Editing a nanobody against a Rhodococcus recombinase domain-containing protein

The target is a recombinase domain-containing protein from Rhodococcus sp. KBW08: MLCPRPVLCRILVLRNTGRTMQYICDELNDEGIRTPAGKAVWRRNTISRLLKTAAAGEIRKELRMPECISIFGGDVLQEGGERLAA

The starting binder is a nanobody, numbered sequentially rather than by an antibody scheme: QVQLQESGGGLVQAGGSLRLSCTASGRTFEVYNMGWFRQAPGKDREFVAAINPFGRTTDNAGSVKGRFTISRDNAKNTVYLQMNSLKPEDTAVYYCAAVQVGYTMTLENFQYWGQGTQVTVSS

Modelled complex:
Amino acid sequence: MLCPRPVLCRILVLRNTGRTMQYICDELNDEGIRTPAGKAVWRRNTISRLLKTAAAGEIRKELRMPECISIFGGDVLQEGGERLAA
Amino acid sequence: QVQLQESGGGLVQAGGSLRLSCTASGRTFEVYNMGWFRQAPGKDREFVAAINPFGRTTDNAGSVKGRFTISRDNAKNTVYLQMNSLKPEDTAVYYCAAVQVGYTMTLENFQYWGQGTQVTVSS
């Protein structure tokens, strides 16, 4: 089951800002957002799996999260695939 | 539910500066793109600037390019618009708006809006 893009984006941002997996579950449950499998309750292992998906990796690049834009210890790509210095 | 409250508007002379603030409550602020729009009397609401949760900004509207700077402080649930070199044509009601990450930052997609704050620039 595919996670809707807005839901996955929200999970990624909350995790990147330091929120716990349980906090993220509570937020999604309070809003009544169903899991990708259609269940009413989000669990921490569901959050953990979604964070490891290829879709999550692509969204991290799109949002330019710190690990995608850092040059300290790695390369940074711009749109189009070219390497850039920070 | 996200409630947005603008502040910092007022009367300022041309060439002056003003800083608008918008404080959010209700939902987790860091999952929202924040934006500023403005509406002058008799005109359509116009995009001014937007900023994502990580501090990345859109290009500003051409009419304010180089003069206005958007910023945010996630710890204070606040977004700012620093307005410099103000002109009479900047006179408008300025609106703070929010749209959750993952949606395109367009007028029709912004989900939450403040009531607006008046900025008046005199000659």

The nanobody sits against a largely helical surface. In CDR1, Arg27 pairs with target Glu31, Thr28 hydrogen-bonds to Tyr23 and Glu27, Glu30 forms a salt bridge with Arg19, and Val31 rests on Arg10 and Leu14. CDR2 touches target Val13, Asn16, Leu63 and Ile69, while CDR3 covers Pro6, Cys9, Arg10 and Val13.

Every structure and binding outcome here is computed, not measured. Each candidate is built from and compared with the incumbent, the best design so far.

Introducing P53D is predicted to lower binding sharply. Binder Pro53 in CDR2 rests on target Val13, and with aspartate the complex has no reliable pose. A charge is probably unwelcome against this nonpolar side chain, and the loop may also miss proline's rigidity.

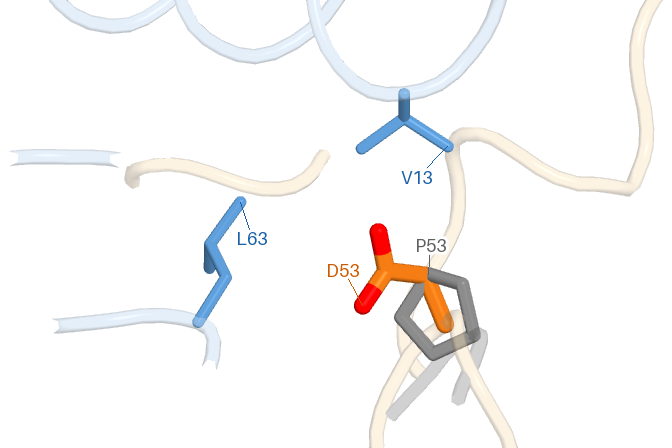
P53D laid onto the earlier pose near target Val13 and Leu63, with the old side chain gray, the new one orange and target residues blue. Dashes in these pictures mark polar contacts in a single prediction; the text counts only contacts that most of the models share.

For this binder, V101T hinders predicted binding. Val101 in CDR3 lies against target Cys9 and Val13, whereas the threonine variant cannot be placed with confidence. Threonine is nearly valine's shape but swaps a methyl for a hydroxyl, which suggests that polarity is the problem.

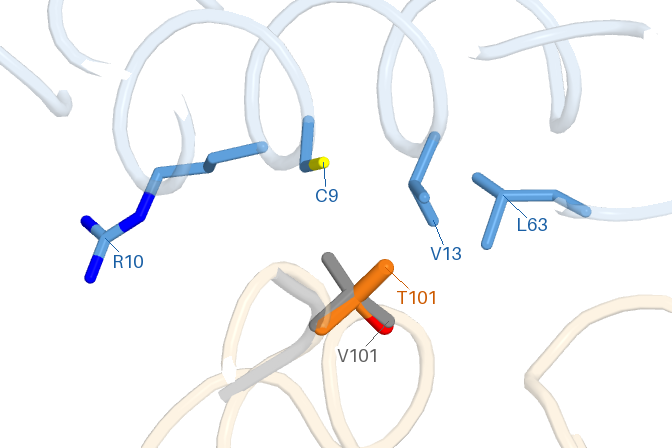
V101T with target Cys9, Arg10, Val13 and Leu63.

V101G, when placed in the incumbent, shifts modelled binding very unfavorably. Glycine removes the side chain that meets target Cys9 and Val13, and no dependable pose remains. The larger penalty suggests that filling this space matters too.

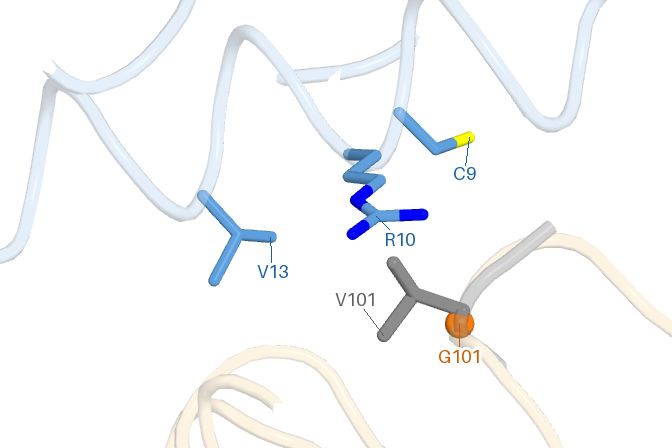
V101G laid onto the earlier pose beside target Cys9, Arg10 and Val13.

The next candidate, V31M+F54M, is a large predicted regression. Binder Val31 touches target Arg10 and Leu14, and Phe54 spans Val13, Asn16 and Leu63. With flexible methionines replacing a branched side chain and a flat ring, the pose becomes uncertain. Either edit could be responsible.

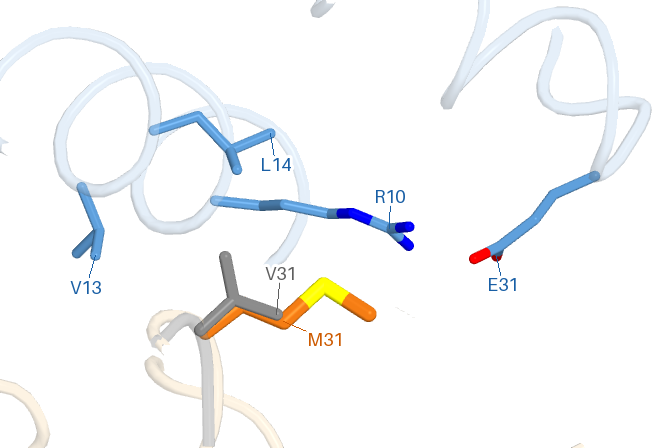
V31M laid onto the earlier pose near target Arg10, Val13, Leu14 and Glu31.

For G102I, the computed verdict is a badly impaired binder. Gly102 in CDR3 only grazes target Arg5, Pro6 and Cys9, and isoleucine yields no convincing complex. What looks like room for extra packing may be too tight, or the loop may need a backbone shape that glycine allows.

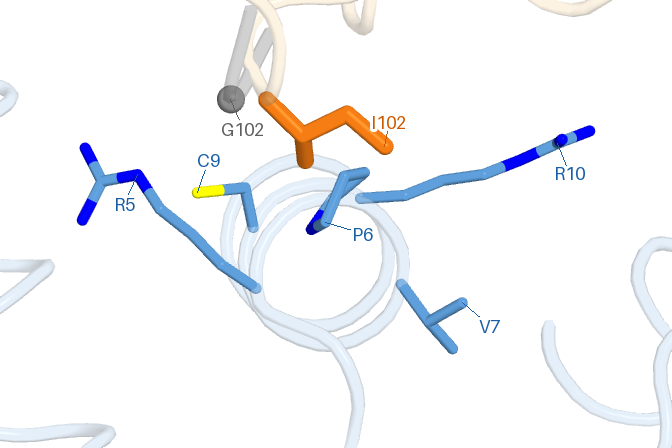
G102I laid onto the earlier pose beside target Arg5, Pro6, Cys9 and Arg10.

R56V is flagged as probably tighter than the incumbent in the model. Arg56 in CDR2 leans on target Ile69, while valine finds no lasting partner and the binder shifts. The contacts do not explain the gain, though shedding a long, charged side chain may let the loop settle differently. R56V is carried forward.

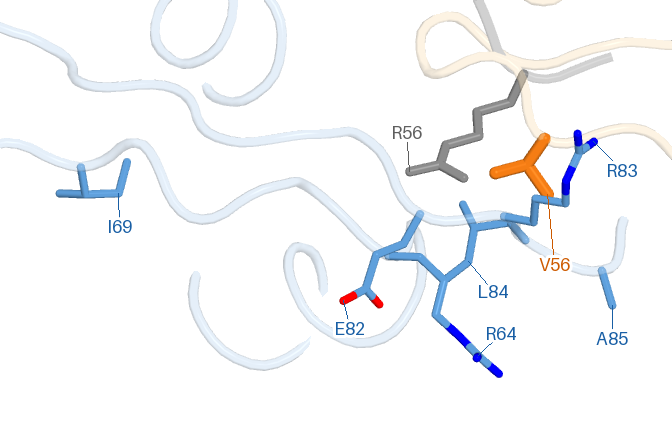
R56V with target residues including Arg64 and Ile69.

Introducing F54Y is expected to raise binding. In the incumbent, Phe54 covers target Val13, Asn16, Met65 and Pro66. Tyrosine keeps Val13 and Asn16 but meets Leu63 and Arg64 as the pose moves. Binder Asn33 and Ala50 also reach target Ile69, and Val56 reaches Cys68. A ring with a polar tip plausibly suits this mixed polar and nonpolar patch. F54Y joins R56V in the incumbent.

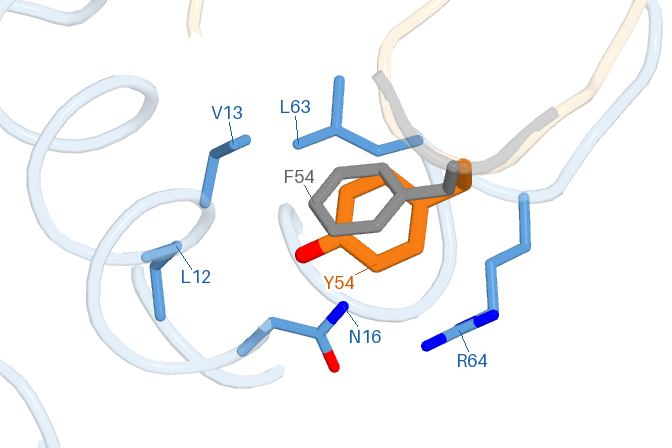
F54Y, with the old binder laid onto the new pose, among target Val13, Asn16, Leu63 and Arg64.

Y54D greatly hinders predicted binding. Aspartate holds none of the tyrosine's contacts with target Val13, Asn16, Leu63 and Arg64. As the binder moves, its Asn52 loses a hydrogen bond to the Leu63 backbone, Pro53 leaves Val13 and Val56 leaves Arg64. The ring appears to anchor CDR2 in a way that a short, charged side chain cannot.

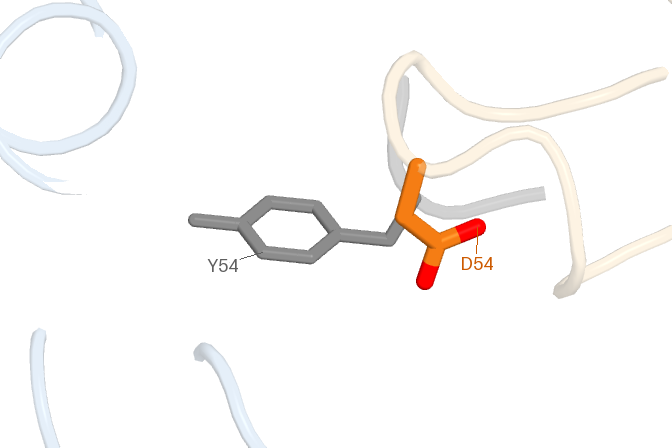
Y54D, with the old binder laid onto the new pose and no target residue close enough to draw.

Placed in the incumbent, Y54F+Y103L shifts computed binding far downward. Phe54 keeps the tyrosine's partners, and Leu103 in CDR3 still touches target Pro6. The pose changes, however: binder Asn33 and Ala50 leave Ile69 and Gln100 stops resting on Arg10, although Arg27 gains a salt bridge to target Glu27. Preserving local contacts does not guarantee preserving the wider fit.

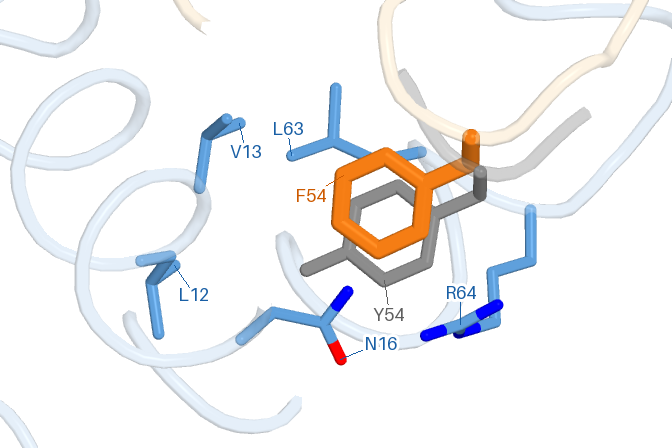
Y54F among target Val13, Asn16, Leu63 and Arg64.

P53Y+G102D is a steep modelled regression from the incumbent. It puts a bulky ring where binder Pro53 meets target Val13, and a charge where Gly102 skims Arg5, Pro6 and Cys9. No trustworthy pose emerges, even with an acid offered near Arg5. The edits cannot be separated, but both positions have already resisted replacement alone.

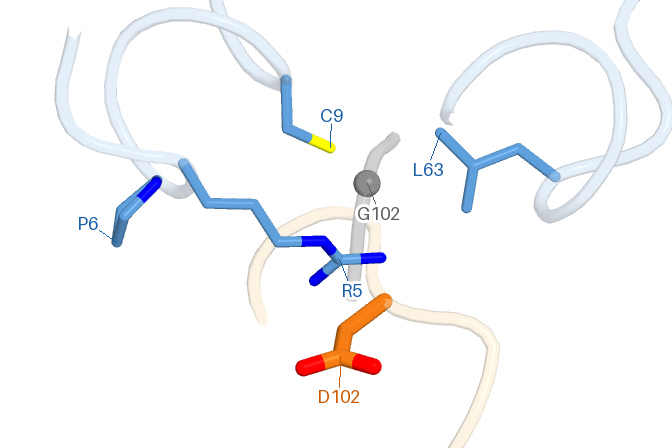
G102D near target Arg5, Pro6, Cys9 and Leu63.

The predicted verdict on R27H+F110R is an impaired binder. His27 merely brushes target Glu27 and Glu31, giving up arginine's salt bridge to Glu31, and Arg110 in CDR3 loses phenylalanine's contact with Ile71. In the shifted pose, binder Phe37 and Ala50 find target Phe72 and Phe47 moves from Ile71 to Gly73, while Val56 leaves Cys68 and Gln100 stops packing against Arg10. The new contacts apparently do not repay the losses.

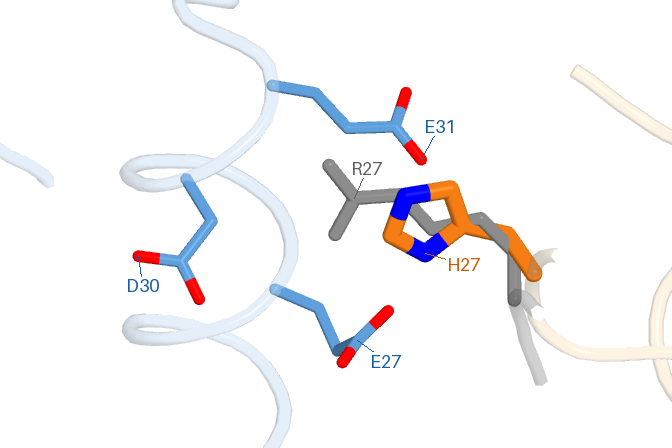
R27H beside target Glu27, Asp30 and Glu31.

A50M+N52Y is flagged as probably much looser in the model. Binder Ala50 touches target Ile69 and Asn52 hydrogen-bonds to the Leu63 backbone, but neither larger replacement keeps a stable contact. Binder Asn33, Phe47 and Pro53 also lose their partners, though Arg27 pairs with target Glu27. The added bulk may push CDR2 out of its seat.

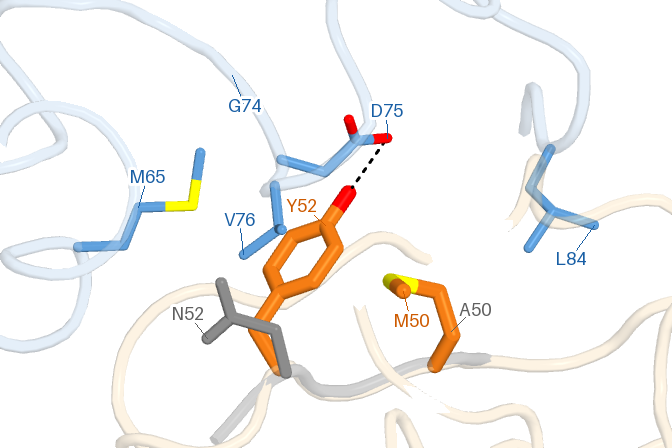
N52Y and A50M, with the old binder laid onto the new pose, near target Met65, Gly74, Asp75 and Val76.

Introducing N52D+M105V is predicted to lower binding severely. Asp52 loses the bond to target Leu63 and only skirts Ile69 and Ser70. Aspartate lacks asparagine's side-chain hydrogen-bond donor, which may be why. In CDR3, Met105 touches target Ile69 and Ile71, whereas Val105 meets Ile71 and Phe72. Binder Tyr54 gains a hydrogen bond to Asn16, but Asn33 and Ala50 leave Ile69 and Pro53 leaves Val13.

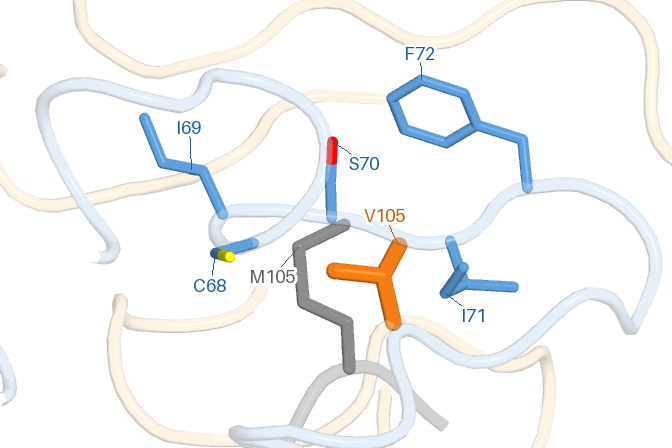
M105V along target Cys68, Ile69, Ser70, Ile71 and Phe72.

For this binder, Y54F+V101I strongly hinders computed binding. Phe54 again keeps the tyrosine's partners, and Ile101 adds target Val13 to valine's current contacts, Cys9 and Leu63. The pose shifts and binder Asn33 leaves Ile69, which hardly explains so large a drop. Reversing the helpful F54Y edit may contribute, so isoleucine cannot be judged alone.

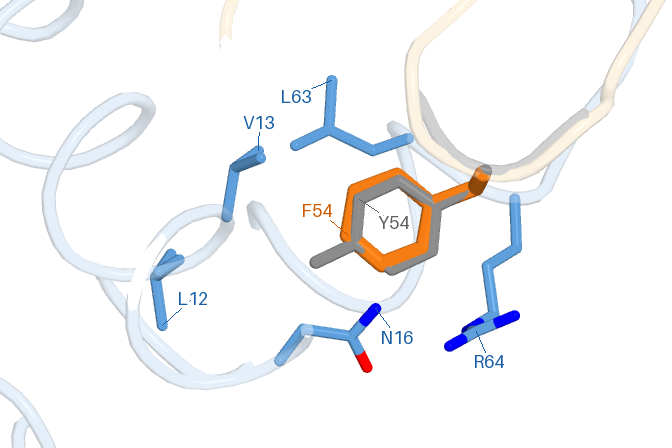
Y54F beside target Leu12, Val13, Asn16, Leu63 and Arg64.

T28N+L107P, placed in the incumbent, shifts predicted binding favorably. Asn28 keeps threonine's contact with target Leu14 and its hydrogen bonds to Tyr23 and Glu27, and adds a bond to Arg19. An amide can donate and accept at once, which suits this polar cluster. In CDR3, Leu107 only grazes target Phe72, and proline has no persistent contact. As the pose adjusts, binder Arg27 switches its salt bridge from Glu31 to Glu27, and Met105 leaves Ile71. Neither edit is tested alone, and both are carried forward.

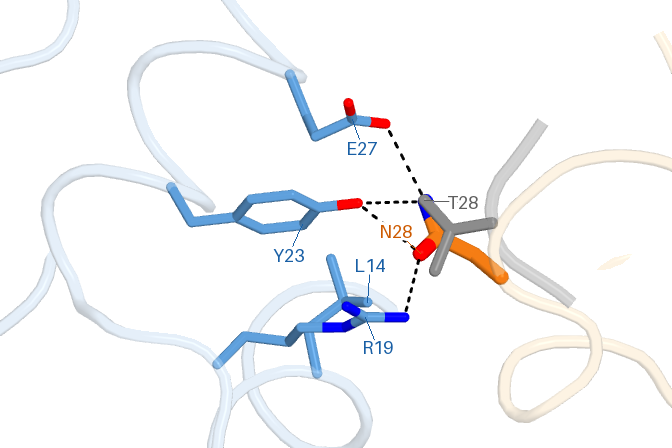
T28N among target Leu14, Arg19, Tyr23 and Glu27.

Y54F+Q100M is a modelled regression. The incumbent's Tyr54 now hydrogen-bonds to target Asn16 and touches Val13 and the stretch from Leu63 to Pro66. Phenylalanine loses that bond and the Arg64 contact. In CDR3, Met100 still lies against target Arg10 but lacks glutamine's hydrogen bonds to it and to the Pro6 backbone. Binder Val101 regains Val13 in the altered pose, yet the lost polar contacts probably outweigh that.

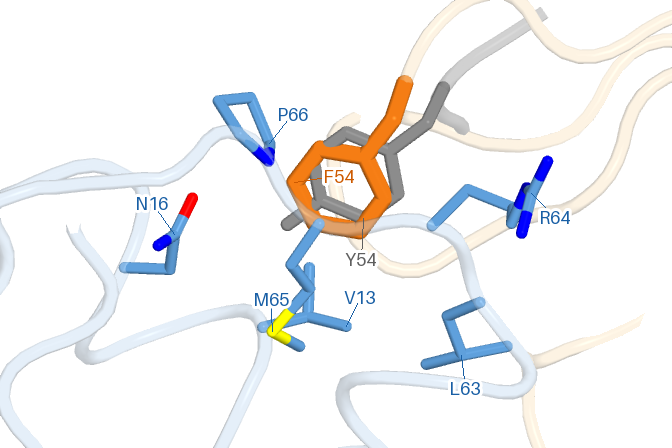
Y54F with target Val13, Asn16, Leu63, Arg64, Met65 and Pro66.

For V101R, the predicted verdict is a heavily impaired binder. Binder Val101 sits against target Cys9, and arginine leaves the complex without a credible pose. A long, positive side chain likely fits poorly in a nonpolar spot next to target Arg10.

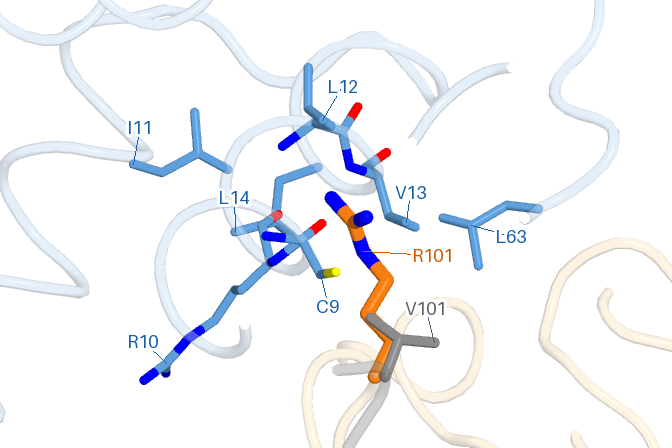
V101R laid onto the earlier pose near target Cys9, Arg10, Val13 and Leu63.

Y54M is flagged as probably far looser than the incumbent in the model. Methionine makes only glancing contact with target Asn16 and Leu63, giving up tyrosine's broad footprint and hydrogen bond. Hydrophobicity alone seems unable to replace the ring.

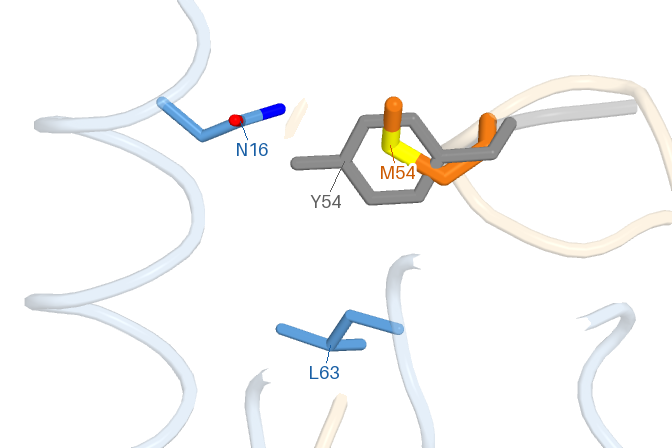
Y54M, with the old binder laid onto the new pose, near target Asn16 and Leu63.

The best design overall carries T28N+F54Y+R56V+L107P. It is predicted to bind far better than the start, with a confidently modelled interface. Its sequence is: QVQLQESGGGLVQAGGSLRLSCTASGRNFEVYNMGWFRQAPGKDREFVAAINPYGVTTDNAGSVKGRFTISRDNAKNTVYLQMNSLKPEDTAVYYCAAVQVGYTMTPENFQYWGQGTQVTVSS

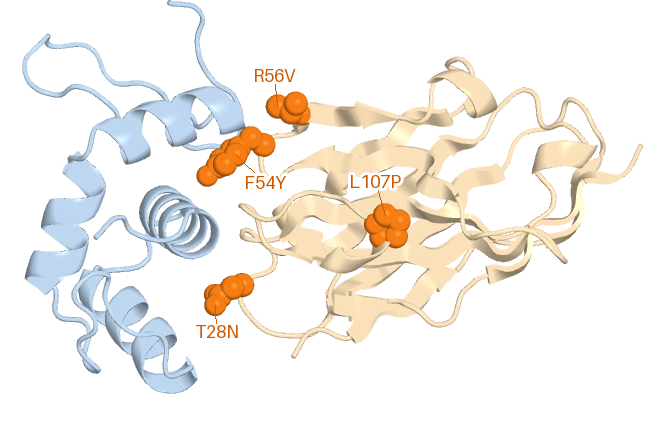
The final complex, with the target pale blue, the binder pale orange and side chains that differ from the start as orange spheres.

Against this target, the predictions favor an aromatic anchor at binder position 54, with tyrosine the best of those tried, spanning target Val13, Asn16 and Leu63 through Pro66. Around it, they favor keeping Pro53 and Asn52, which bonds to the Leu63 backbone, and valine over arginine at 56. In CDR3, they favor compact, nonpolar Val101 against target Cys9, with glycine beside it at 102. The final interface also has Gln100 hydrogen-bonding to target Pro6 and Arg10, and Tyr103 covering Pro6, though those positions are edited only in pairs.

In CDR1, the favored design offers polar partners: Arg27 for target Glu27, Asn28 for Arg19, Tyr23 and Glu27, and Glu30 for Thr17 and Arg19, with Val31 resting on Val13 and Leu14. The predictions disfavor aspartate at 53 or 54, methionine in place of the ring, a polar, charged or absent side chain at 101, and added bulk at 102 or at 50 and 52 together.